# Fitting a nanobody to an IPT/TIG domain

The surface this nanobody covers is a patchwork of strands and loops, with hydrophobic side chains lying among polar and positively charged ones. It belongs to an IPT/TIG domain-containing protein from a Gemmatimonadota bacterium. Every structure and every verdict on binding here is computed, not measured.

Target sequence: MPGSYALKSFCSGTKPDRAGTSGNNITITGTNAIGNFSASVTSQGITTNYSGTYSTTPPDGITVHLTSPLPTDLVGTYRLRNDSLAVSGTVAGQRLSLVGTRVP

Starting nanobody: DVQLVESGGGLVQPGGSLRLSCAASGRFFRLTTMGWFRQAPGKAREFVVAINLKGETKDAVSLEGRFTISRDNAKNTVYLQINSLRPEDTAVYYCASGSILTDKIPESEEQYDYWGQGTLVTVSS

A model of the two together, with the target as the first chain:
Amino acid sequence: MPGSYALKSFCSGTKPDRAGTSGNNITITGTNAIGNFSASVTSQGITTNYSGTYSTTPPDGITVHLTSPLPTDLVGTYRLRNDSLAVSGTVAGQRLSLVGTRVP
Amino acid sequence: DVQLVESGGGLVQPGGSLRLSCAASGRFFRLTTMGWFRQAPGKAREFVVAINLKGETKDAVSLEGRFTISRDNAKNTVYLQINSLRPEDTAVYYCASGSILTDKIPESEEQYDYWGQGTLVTVSS
């Protein structure tokens, strides 16, 4: 799971076109089981910087512990295939999903 | 996913005060930026004030600090306190909900995803 990812899509609730496709990045450090992340996401001219930790539970469970901009958790599932990372789940009852592609 | 219902509008005298409420549906309320906009007859809808998930606020400079936003996450409710009311404050006031999990406060209406029906504030002359 570690690496740098370009964010390909980000969906929140019923608004699937919110995430931009350029200039958005995610950096992941650690292992497939546990680690840290940071991300810079720009949507509609607004750039938000995220950071936190994650942990996984076989076969495809993930918990993301966001620490910035506000402590909160995303609980869901992930799929890691070669250069693609997909994460989906809920935060406070709202569905979120993202897809990132590994950057060389 | 979000429904927003404003209340508290009505007829007020110049120099008076009014408190508007916005009840939000949904459990992610505490993680969103919430804002107030207004639209006077024949005018474009304009930004008034907003509050982020950390409780930080930003208001339109032209309104001279007469508009104060607050939020009550336990009640899923946002408030707008309007002081020193003037006839030019006559408008329909709208509650709006922005992106989840951002600490930024946008001022453009296209940056807000969900809108209430509005509540009319009329300031008599």

Numbering runs sequentially along each chain, without an antibody scheme. Substitutions fall in the binder's three recognition loops, CDR1 to CDR3, and the residues they are said to touch are always the target's. Each round modifies the running best, initially the starting nanobody.

## Round 1

What follows from changing phenylalanine 28 to leucine in CDR1, where it rests on the target's Gln94, and lysine 104 to valine in CDR3, where it lies against Ile46?

The pair is predicted to be advantageous and becomes the running best. Leu28 reaches Val91 as well as Gln94, and Val104 stays on Ile46. An uncharged side chain plausibly suits that hydrophobic partner, although either substitution could be responsible.

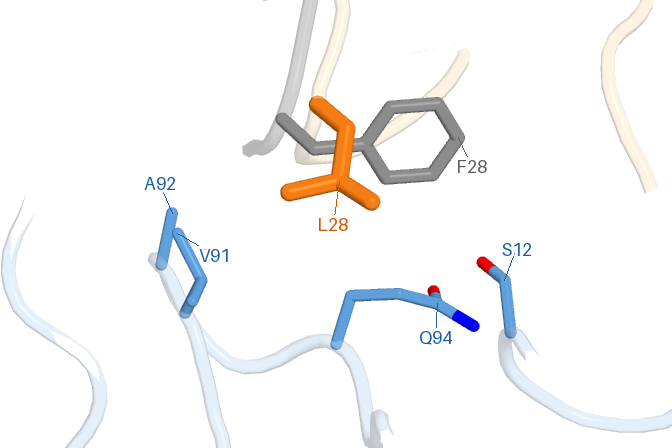
Phenylalanine 28 to leucine near Val91 and Gln94, with the old side chain gray, the new one orange and target residues blue. Dashes in these pictures mark polar contacts in a single prediction; the description keeps to bonds found in a majority of the models.

## Round 2

CDR2's Leu53 touches Leu70, while CDR3's Leu101 touches Thr72 and forms a backbone hydrogen bond with Tyr50. How do leucine 53 to lysine and leucine 101 to tyrosine fare?

They rank far worse, and the prediction finds no reliable binding arrangement. A charge beside Leu70 or a bulky ring near Tyr50 could be the obstacle.

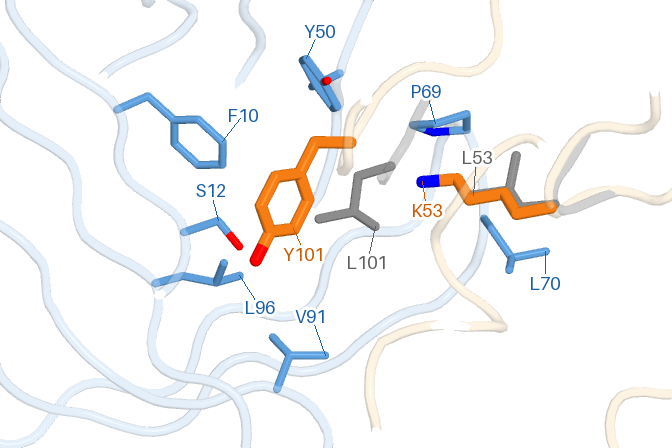
Leucine 53 to lysine and leucine 101 to tyrosine, overlaid on the earlier pose near Tyr50, Pro69 and Leu70.

## Round 3

Arg27 contacts Gly93 and hydrogen-bonds to its backbone, Ile100 grazes Ser12, Tyr50 and Leu96, and Val104 meets Ile46. What about arginine 27 to tryptophan, isoleucine 100 to valine and valine 104 to phenylalanine?

The trio is predicted to be severely damaging, leaving the nanobody's placement uncertain. Losing arginine's hydrogen bond or accommodating two large rings may be costly.

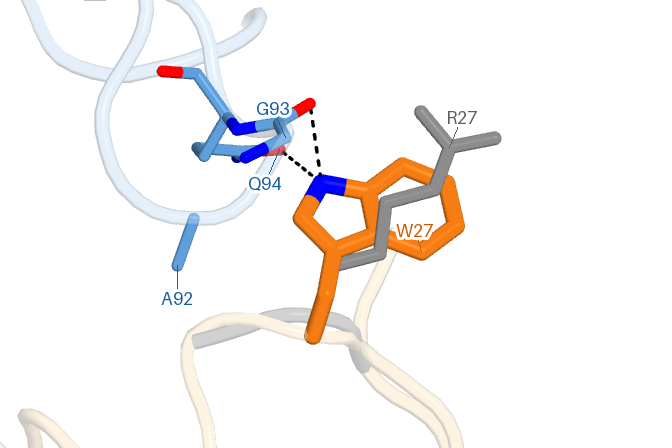
Arginine 27 to tryptophan beside Ala92, Gly93 and Gln94.

## Round 4

Leu31 in CDR1 brushes Leu70, Thr72 and Val91, and Asp113 in CDR3 forms a salt bridge with Arg18. Where do leucine 31 to serine and aspartate 113 to glycine lead?

The variant comes out behind in the prediction. Neither new residue keeps a steady hold on the target. Binder Ile100 picks up Ser43 and Ile46, but this apparently cannot offset the lost charge pairing and hydrophobic contacts.

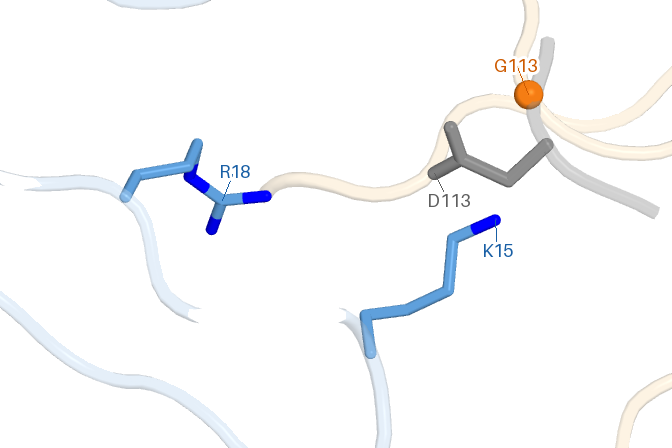
Aspartate 113 to glycine near Lys15 and Arg18.

## Round 5

With Leu31 at the edge of that same patch and Leu53 against Leu70, what comes of leucine 31 to phenylalanine and leucine 53 to phenylalanine?

Predicted binding is greatly impaired, and no dependable complex emerges. Two rings near Leu70 may crowd each other, or one alone may fit poorly.

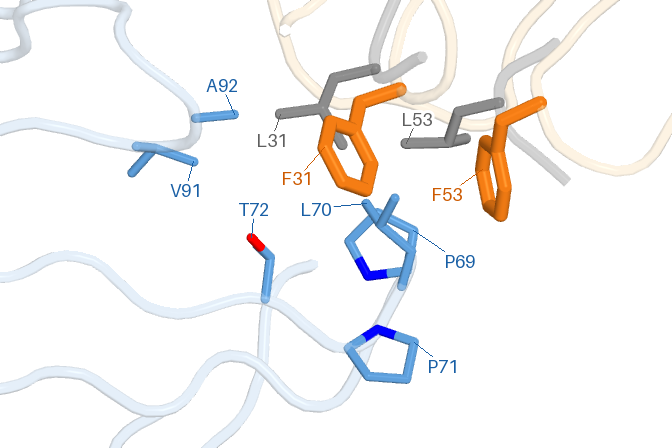
Leucine 31 to phenylalanine and leucine 53 to phenylalanine around Pro69, Leu70 and Thr72.

## Round 6

How does the interface respond to leucine 31 to methionine, at the light contact with Leu70, Thr72 and Val91, plus aspartate 113 to glutamine, at the salt bridge with Arg18?

It ranks much worse, with no trustworthy pose. Methionine remains hydrophobic, whereas glutamine gives up the negative charge. As in round 4, suspicion falls on the missing salt bridge, though position 31 changes both times.

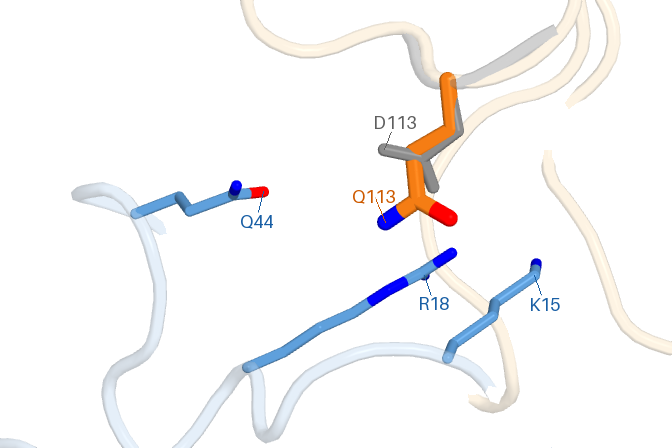
Aspartate 113 to glutamine, overlaid on the earlier pose near Lys15 and Arg18.

## Round 7

Arg27 bonds to Gly93's backbone, Gln111 bonds to Gln44's backbone and touches Ile46, and Tyr114 skims Lys15. What is the effect of arginine 27 to glutamine, glutamine 111 to tryptophan and tyrosine 114 to aspartate?

This combination falls far behind, and the prediction cannot settle on a pose. Tryptophan may be too large beside Ile46. Aspartate could in principle attract Lys15, but no benefit shows.

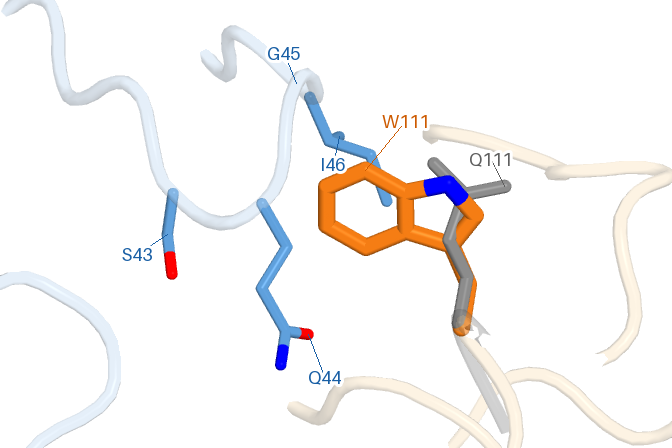
Glutamine 111 to tryptophan, overlaid on the earlier pose beside Gln44, Gly45 and Ile46.

## Round 8

Lys54 in CDR2 leans on Pro69, and Gly98 in CDR3 only just reaches Arg18. How do lysine 54 to serine and glycine 98 to alanine compare?

They are predicted to be very damaging, and the docking becomes unreliable. Serine lacks the long carbon chain that lysine can lay against proline, but the contacts hardly explain so large a drop.

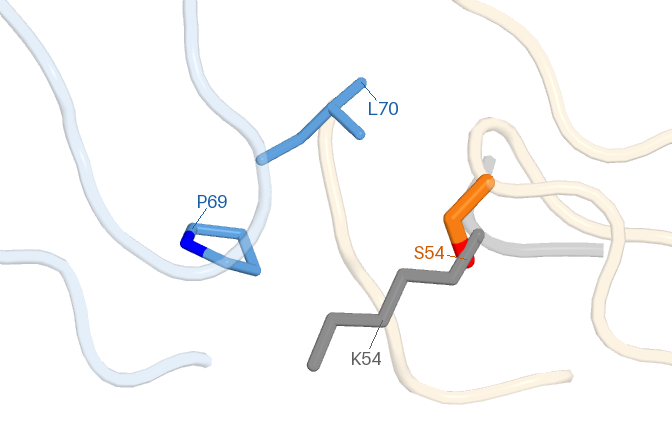
Lysine 54 to serine beside Pro69 and Leu70.

## Round 9

What happens with lysine 54 to tyrosine, at the Pro69 contact, and tyrosine 114 to asparagine, at the faint contact with Lys15?

The design ranks far worse and lacks a convincing pose. Both original residues have now been replaced twice in poorly ranked variants, so either may matter more than its modest contact suggests.

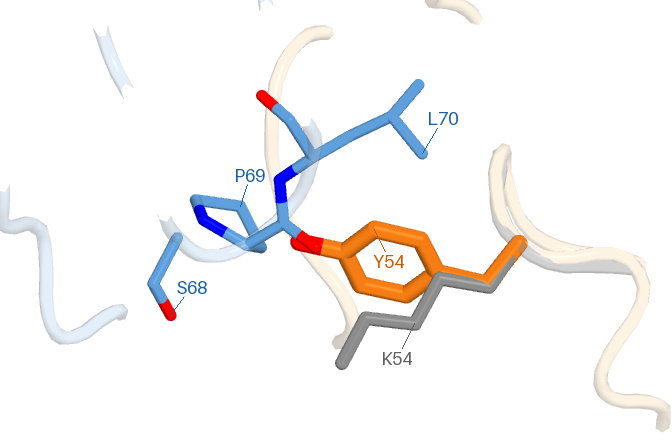
Lysine 54 to tyrosine, overlaid on the earlier pose near Ser68, Pro69 and Leu70.

## Round 10

Leu28 touches Val91 and Gln94, Leu31 grazes Leu70, Thr72 and Val91, and Gly98 skims Arg18. What do leucine 28 to phenylalanine, leucine 31 to phenylalanine and glycine 98 to leucine bring?

They are predicted to improve binding, giving a new running best. The restored Phe28 rests on Gln94, Phe31 settles against Leu70, Thr72 and Ala92, and Leu98 reaches Ile46. Binder Ser99 gains backbone hydrogen bonds with Ser12 and Gln94. The larger side chains probably fill space that was loosely occupied. Phe31 is evidently acceptable here, which shifts suspicion for round 5 toward Phe53.

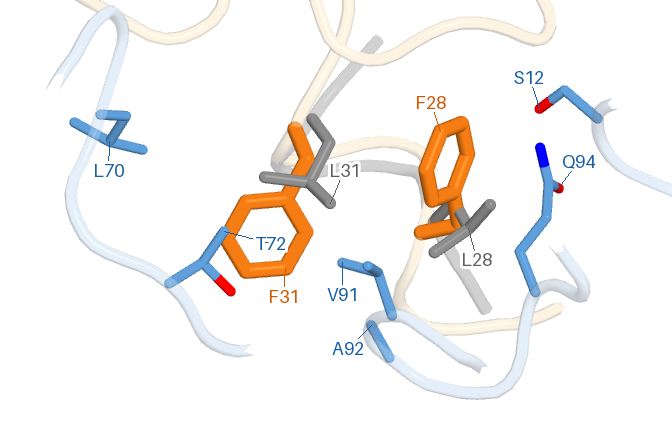
Leucine 28 to phenylalanine and leucine 31 to phenylalanine among Leu70, Thr72, Ala92 and Gln94.

## Round 11

Phe28 lies on Gln94, while Leu101 bonds to Tyr50 through its backbone and touches Leu66 and Pro69. What results from phenylalanine 28 to threonine with leucine 101 to phenylalanine?

The pair ranks worse. Thr28 makes no lasting contact. Phe101 spreads onto Tyr50, Leu70 and Thr72, but binder Ser99 loses its bond with Ser12, and Ile100 leaves Phe10 and Arg18. The ring may gain its contacts by displacing its neighbors.

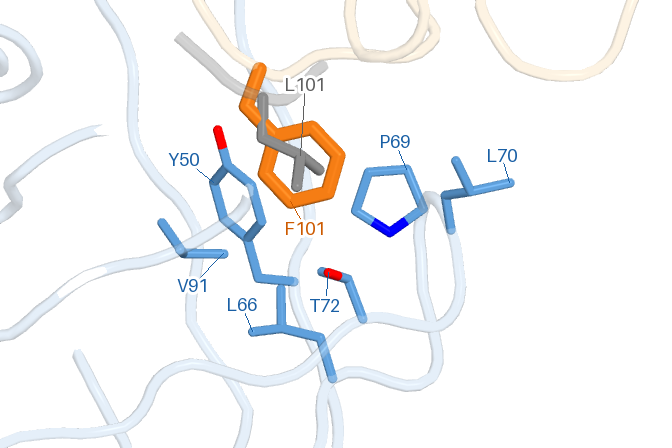
Leucine 101 to phenylalanine among Tyr50, Leu66, Pro69 and Leu70.

## Round 12

Leu53 sits on Leu70, and Glu110 in CDR3 makes a backbone hydrogen bond with Gln44. How do leucine 53 to proline and glutamate 110 to leucine perform?

They are predicted to be tolerated, ranking about level, so the running best stands. Pro53 keeps a hydrophobic contact with Leu70, while Leu110 only brushes Gln44. Gains and losses elsewhere seem to balance, and the glutamate appears dispensable.

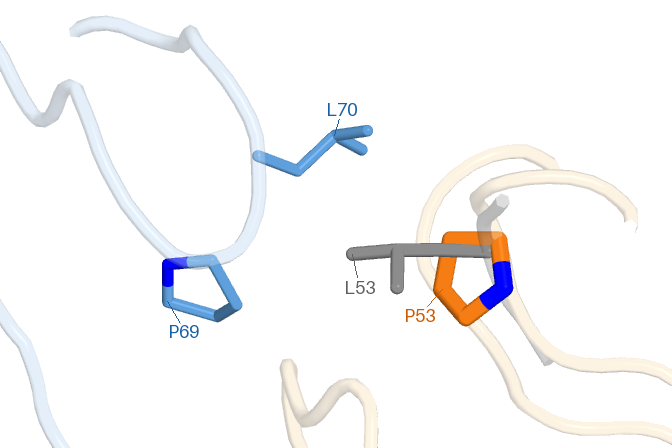
Leucine 53 to proline next to Pro69 and Leu70.

## Round 13

Leu53 meets Leu70, Glu110 and Gln111 both hydrogen-bond with Gln44, and Gln111 also touches Ile46. What of leucine 53 to phenylalanine, glutamate 110 to serine and glutamine 111 to valine?

The variant comes out far behind in the prediction. Phe53 covers Pro69 and Leu70, and Val111 retains Ile46, but both bonds with Gln44 vanish. Binder Phe31 also loses Thr72, and Leu98 loses Ile46. Together with round 5, this suggests that a ring at 53 disturbs the fit, although the other substitutions may contribute.

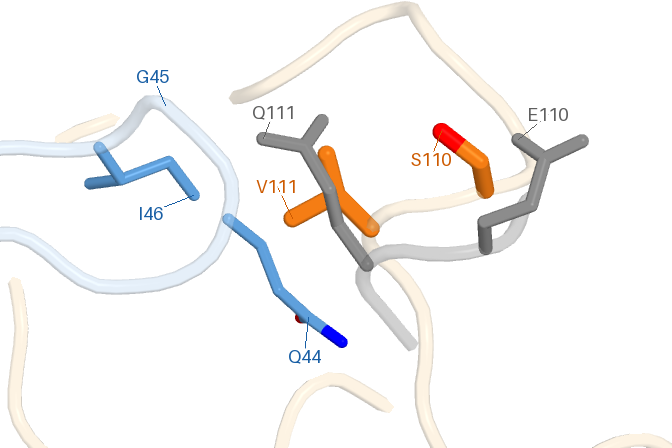
Glutamate 110 to serine and glutamine 111 to valine beside Gln44, Gly45 and Ile46.

## Round 14

Phe31 covers Leu70, Thr72 and Ala92, Leu98 touches Ile46, and Leu101 meets Tyr50, Leu66 and Pro69. Where do phenylalanine 31 to tyrosine, leucine 98 to phenylalanine and leucine 101 to isoleucine leave the design?

Its predicted standing hardly moves, and the running best is retained. Tyr31 adds Val91 and a hydrogen bond with Thr72, and Phe98 stays on Ile46. Ile101 keeps the backbone bond with Tyr50 but lets go of Leu66 and Pro69, perhaps cancelling the gains.

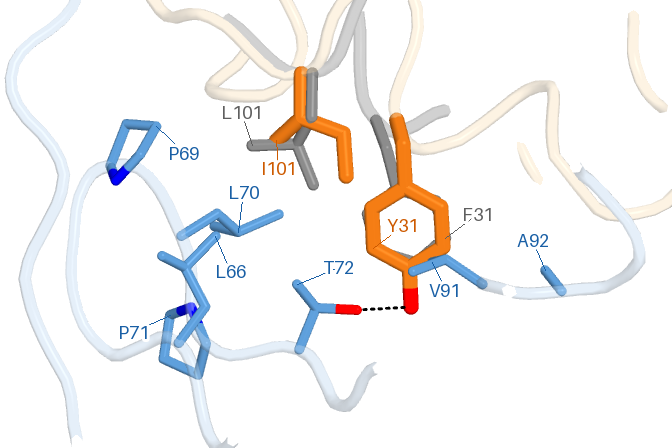
Phenylalanine 31 to tyrosine and leucine 101 to isoleucine near Leu66, Pro69, Thr72 and Val91.

## Round 15

Thr32 in CDR1 has no steady partner, Leu53 touches Leu70, and Leu101 engages Tyr50, Leu66 and Pro69. What follows threonine 32 to serine, leucine 53 to proline and leucine 101 to phenylalanine?

Binding is predicted to be impaired. Ser32 remains out of contact, and Pro53 scarcely reaches Leu70. Phe101 again widens its footprint, while binder Ser99 loses both backbone bonds. The echo of round 11 suggests that this ring unsettles CDR3.

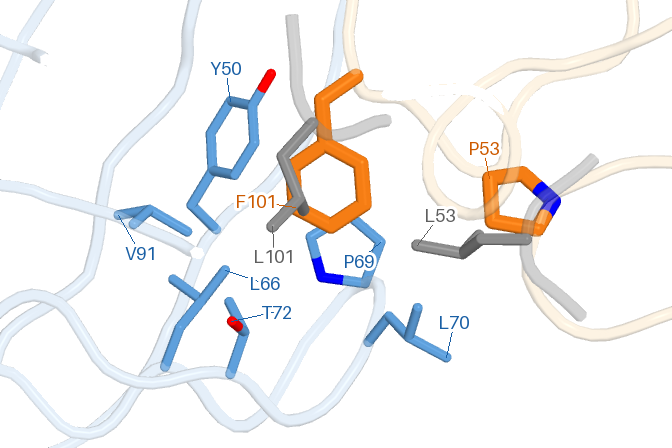
Leucine 53 to proline and leucine 101 to phenylalanine around Tyr50, Leu66, Pro69 and Leu70.

## Round 16

Ile100 now lies against Phe10 and Arg18, while Gln111 touches Ile46 and bonds to Gln44's backbone. How do isoleucine 100 to leucine and glutamine 111 to histidine turn out?

They come out ahead in the prediction and are carried forward. Leu100 keeps Arg18 and trades Phe10 for Ile46. His111 stays on Ile46 without the hydrogen bond, and binder Thr102 joins them there as Pro106 leaves. A better fit around this hydrophobic residue may explain the gain, though neither substitution is tested alone.

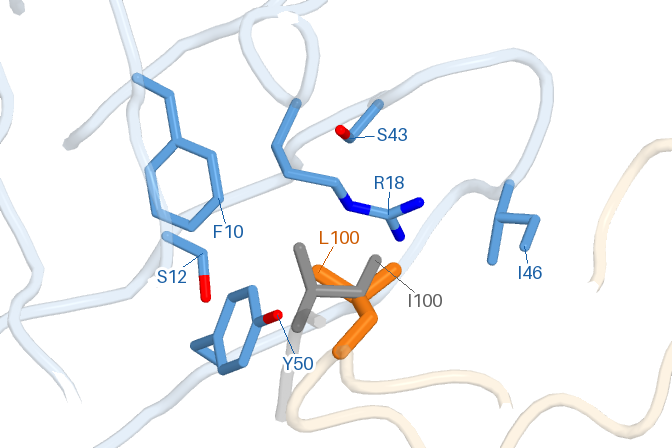
Isoleucine 100 to leucine among Phe10, Arg18 and Ile46.

## Round 17

Phe28 touches Val91 and Gln94, Leu100 spans Arg18 and Ile46, and Val104 adjoins Ile46. What comes of phenylalanine 28 to leucine, leucine 100 to threonine and valine 104 to aspartate?

The set ranks far worse, with no credible pose. Leu28 was acceptable earlier, so the likelier cause is placing a small polar side chain and a negative charge beside Ile46.

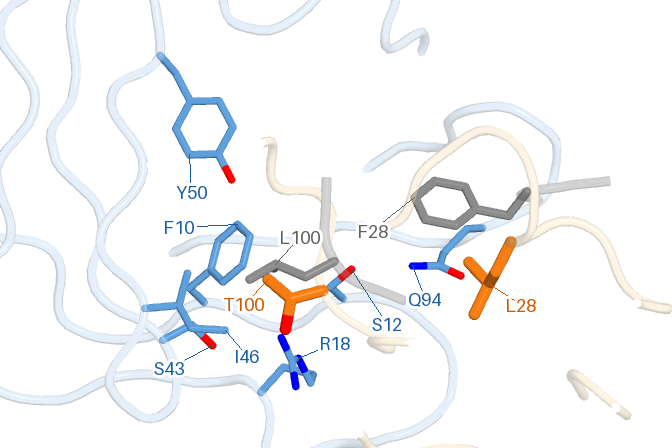
Phenylalanine 28 to leucine and leucine 100 to threonine, overlaid on the earlier pose near Arg18, Ile46 and Gln94.

## Round 18

With Phe28 on Val91 and Gln94, and Leu53 on Leu70, what do phenylalanine 28 to isoleucine and leucine 53 to proline do?

They are predicted to be damaging. Pro53 holds Leu70, but Ile28 exchanges Val91 for Gly93. Binder Phe31 also loses Val91, and Arg27 loses Ala92, suggesting that CDR1 sits less snugly.

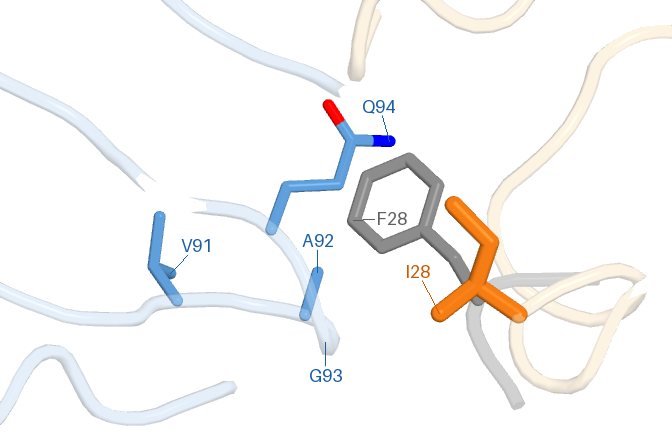
Phenylalanine 28 to isoleucine beside Val91, Gly93 and Gln94.

## What the target asks of a binder

The best design overall comes from round 16. It ranks far better than the start and has a confidently predicted interface. It carries the new residues Phe31, Leu98, Leu100, Val104 and His111.

Final nanobody: DVQLVESGGGLVQPGGSLRLSCAASGRFFRFTTMGWFRQAPGKAREFVVAINLKGETKDAVSLEGRFTISRDNAKNTVYLQINSLRPEDTAVYYCASLSLLTDVIPESEEHYDYWGQGTLVTVSS

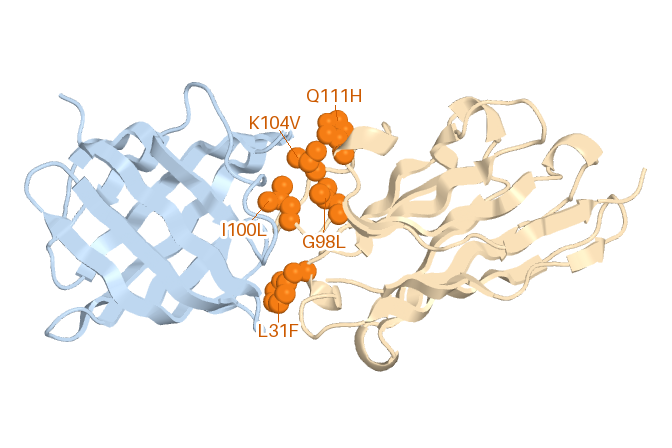
The final complex, with the target pale blue, the binder pale orange and side chains that differ from the start as orange spheres.

The predictions favor a largely hydrophobic CDR3 cluster around the target's Ile46, formed by binder Leu98, Leu100, Thr102, Val104 and His111. They also favor aromatic side chains at 28 and 31 over the patch formed by Leu70, Thr72, Val91, Ala92 and Gln94, with leucine at 53 and lysine at 54 against Leu70 and Pro69. Leucine at 101 suits Leu66 and Pro69 while its backbone bonds to Tyr50. Polar anchors complete the modelled interface: binder Ser99 bonds with Gln94, Thr102 with Thr48, and the negative Asp113 pairs with Lys15 and Arg18.

Because substitutions always come in groups, the cautions are inferences. The predictions argue against aromatic rings at 53 and 101, small polar residues at 28, 31 or 100, a negative charge at 104 and loss of the charge at 113. They give no encouragement to replacing Arg27, Lys54 or Tyr114. Extra bulk seems favored where it fills a gap and leaves neighboring contacts in place.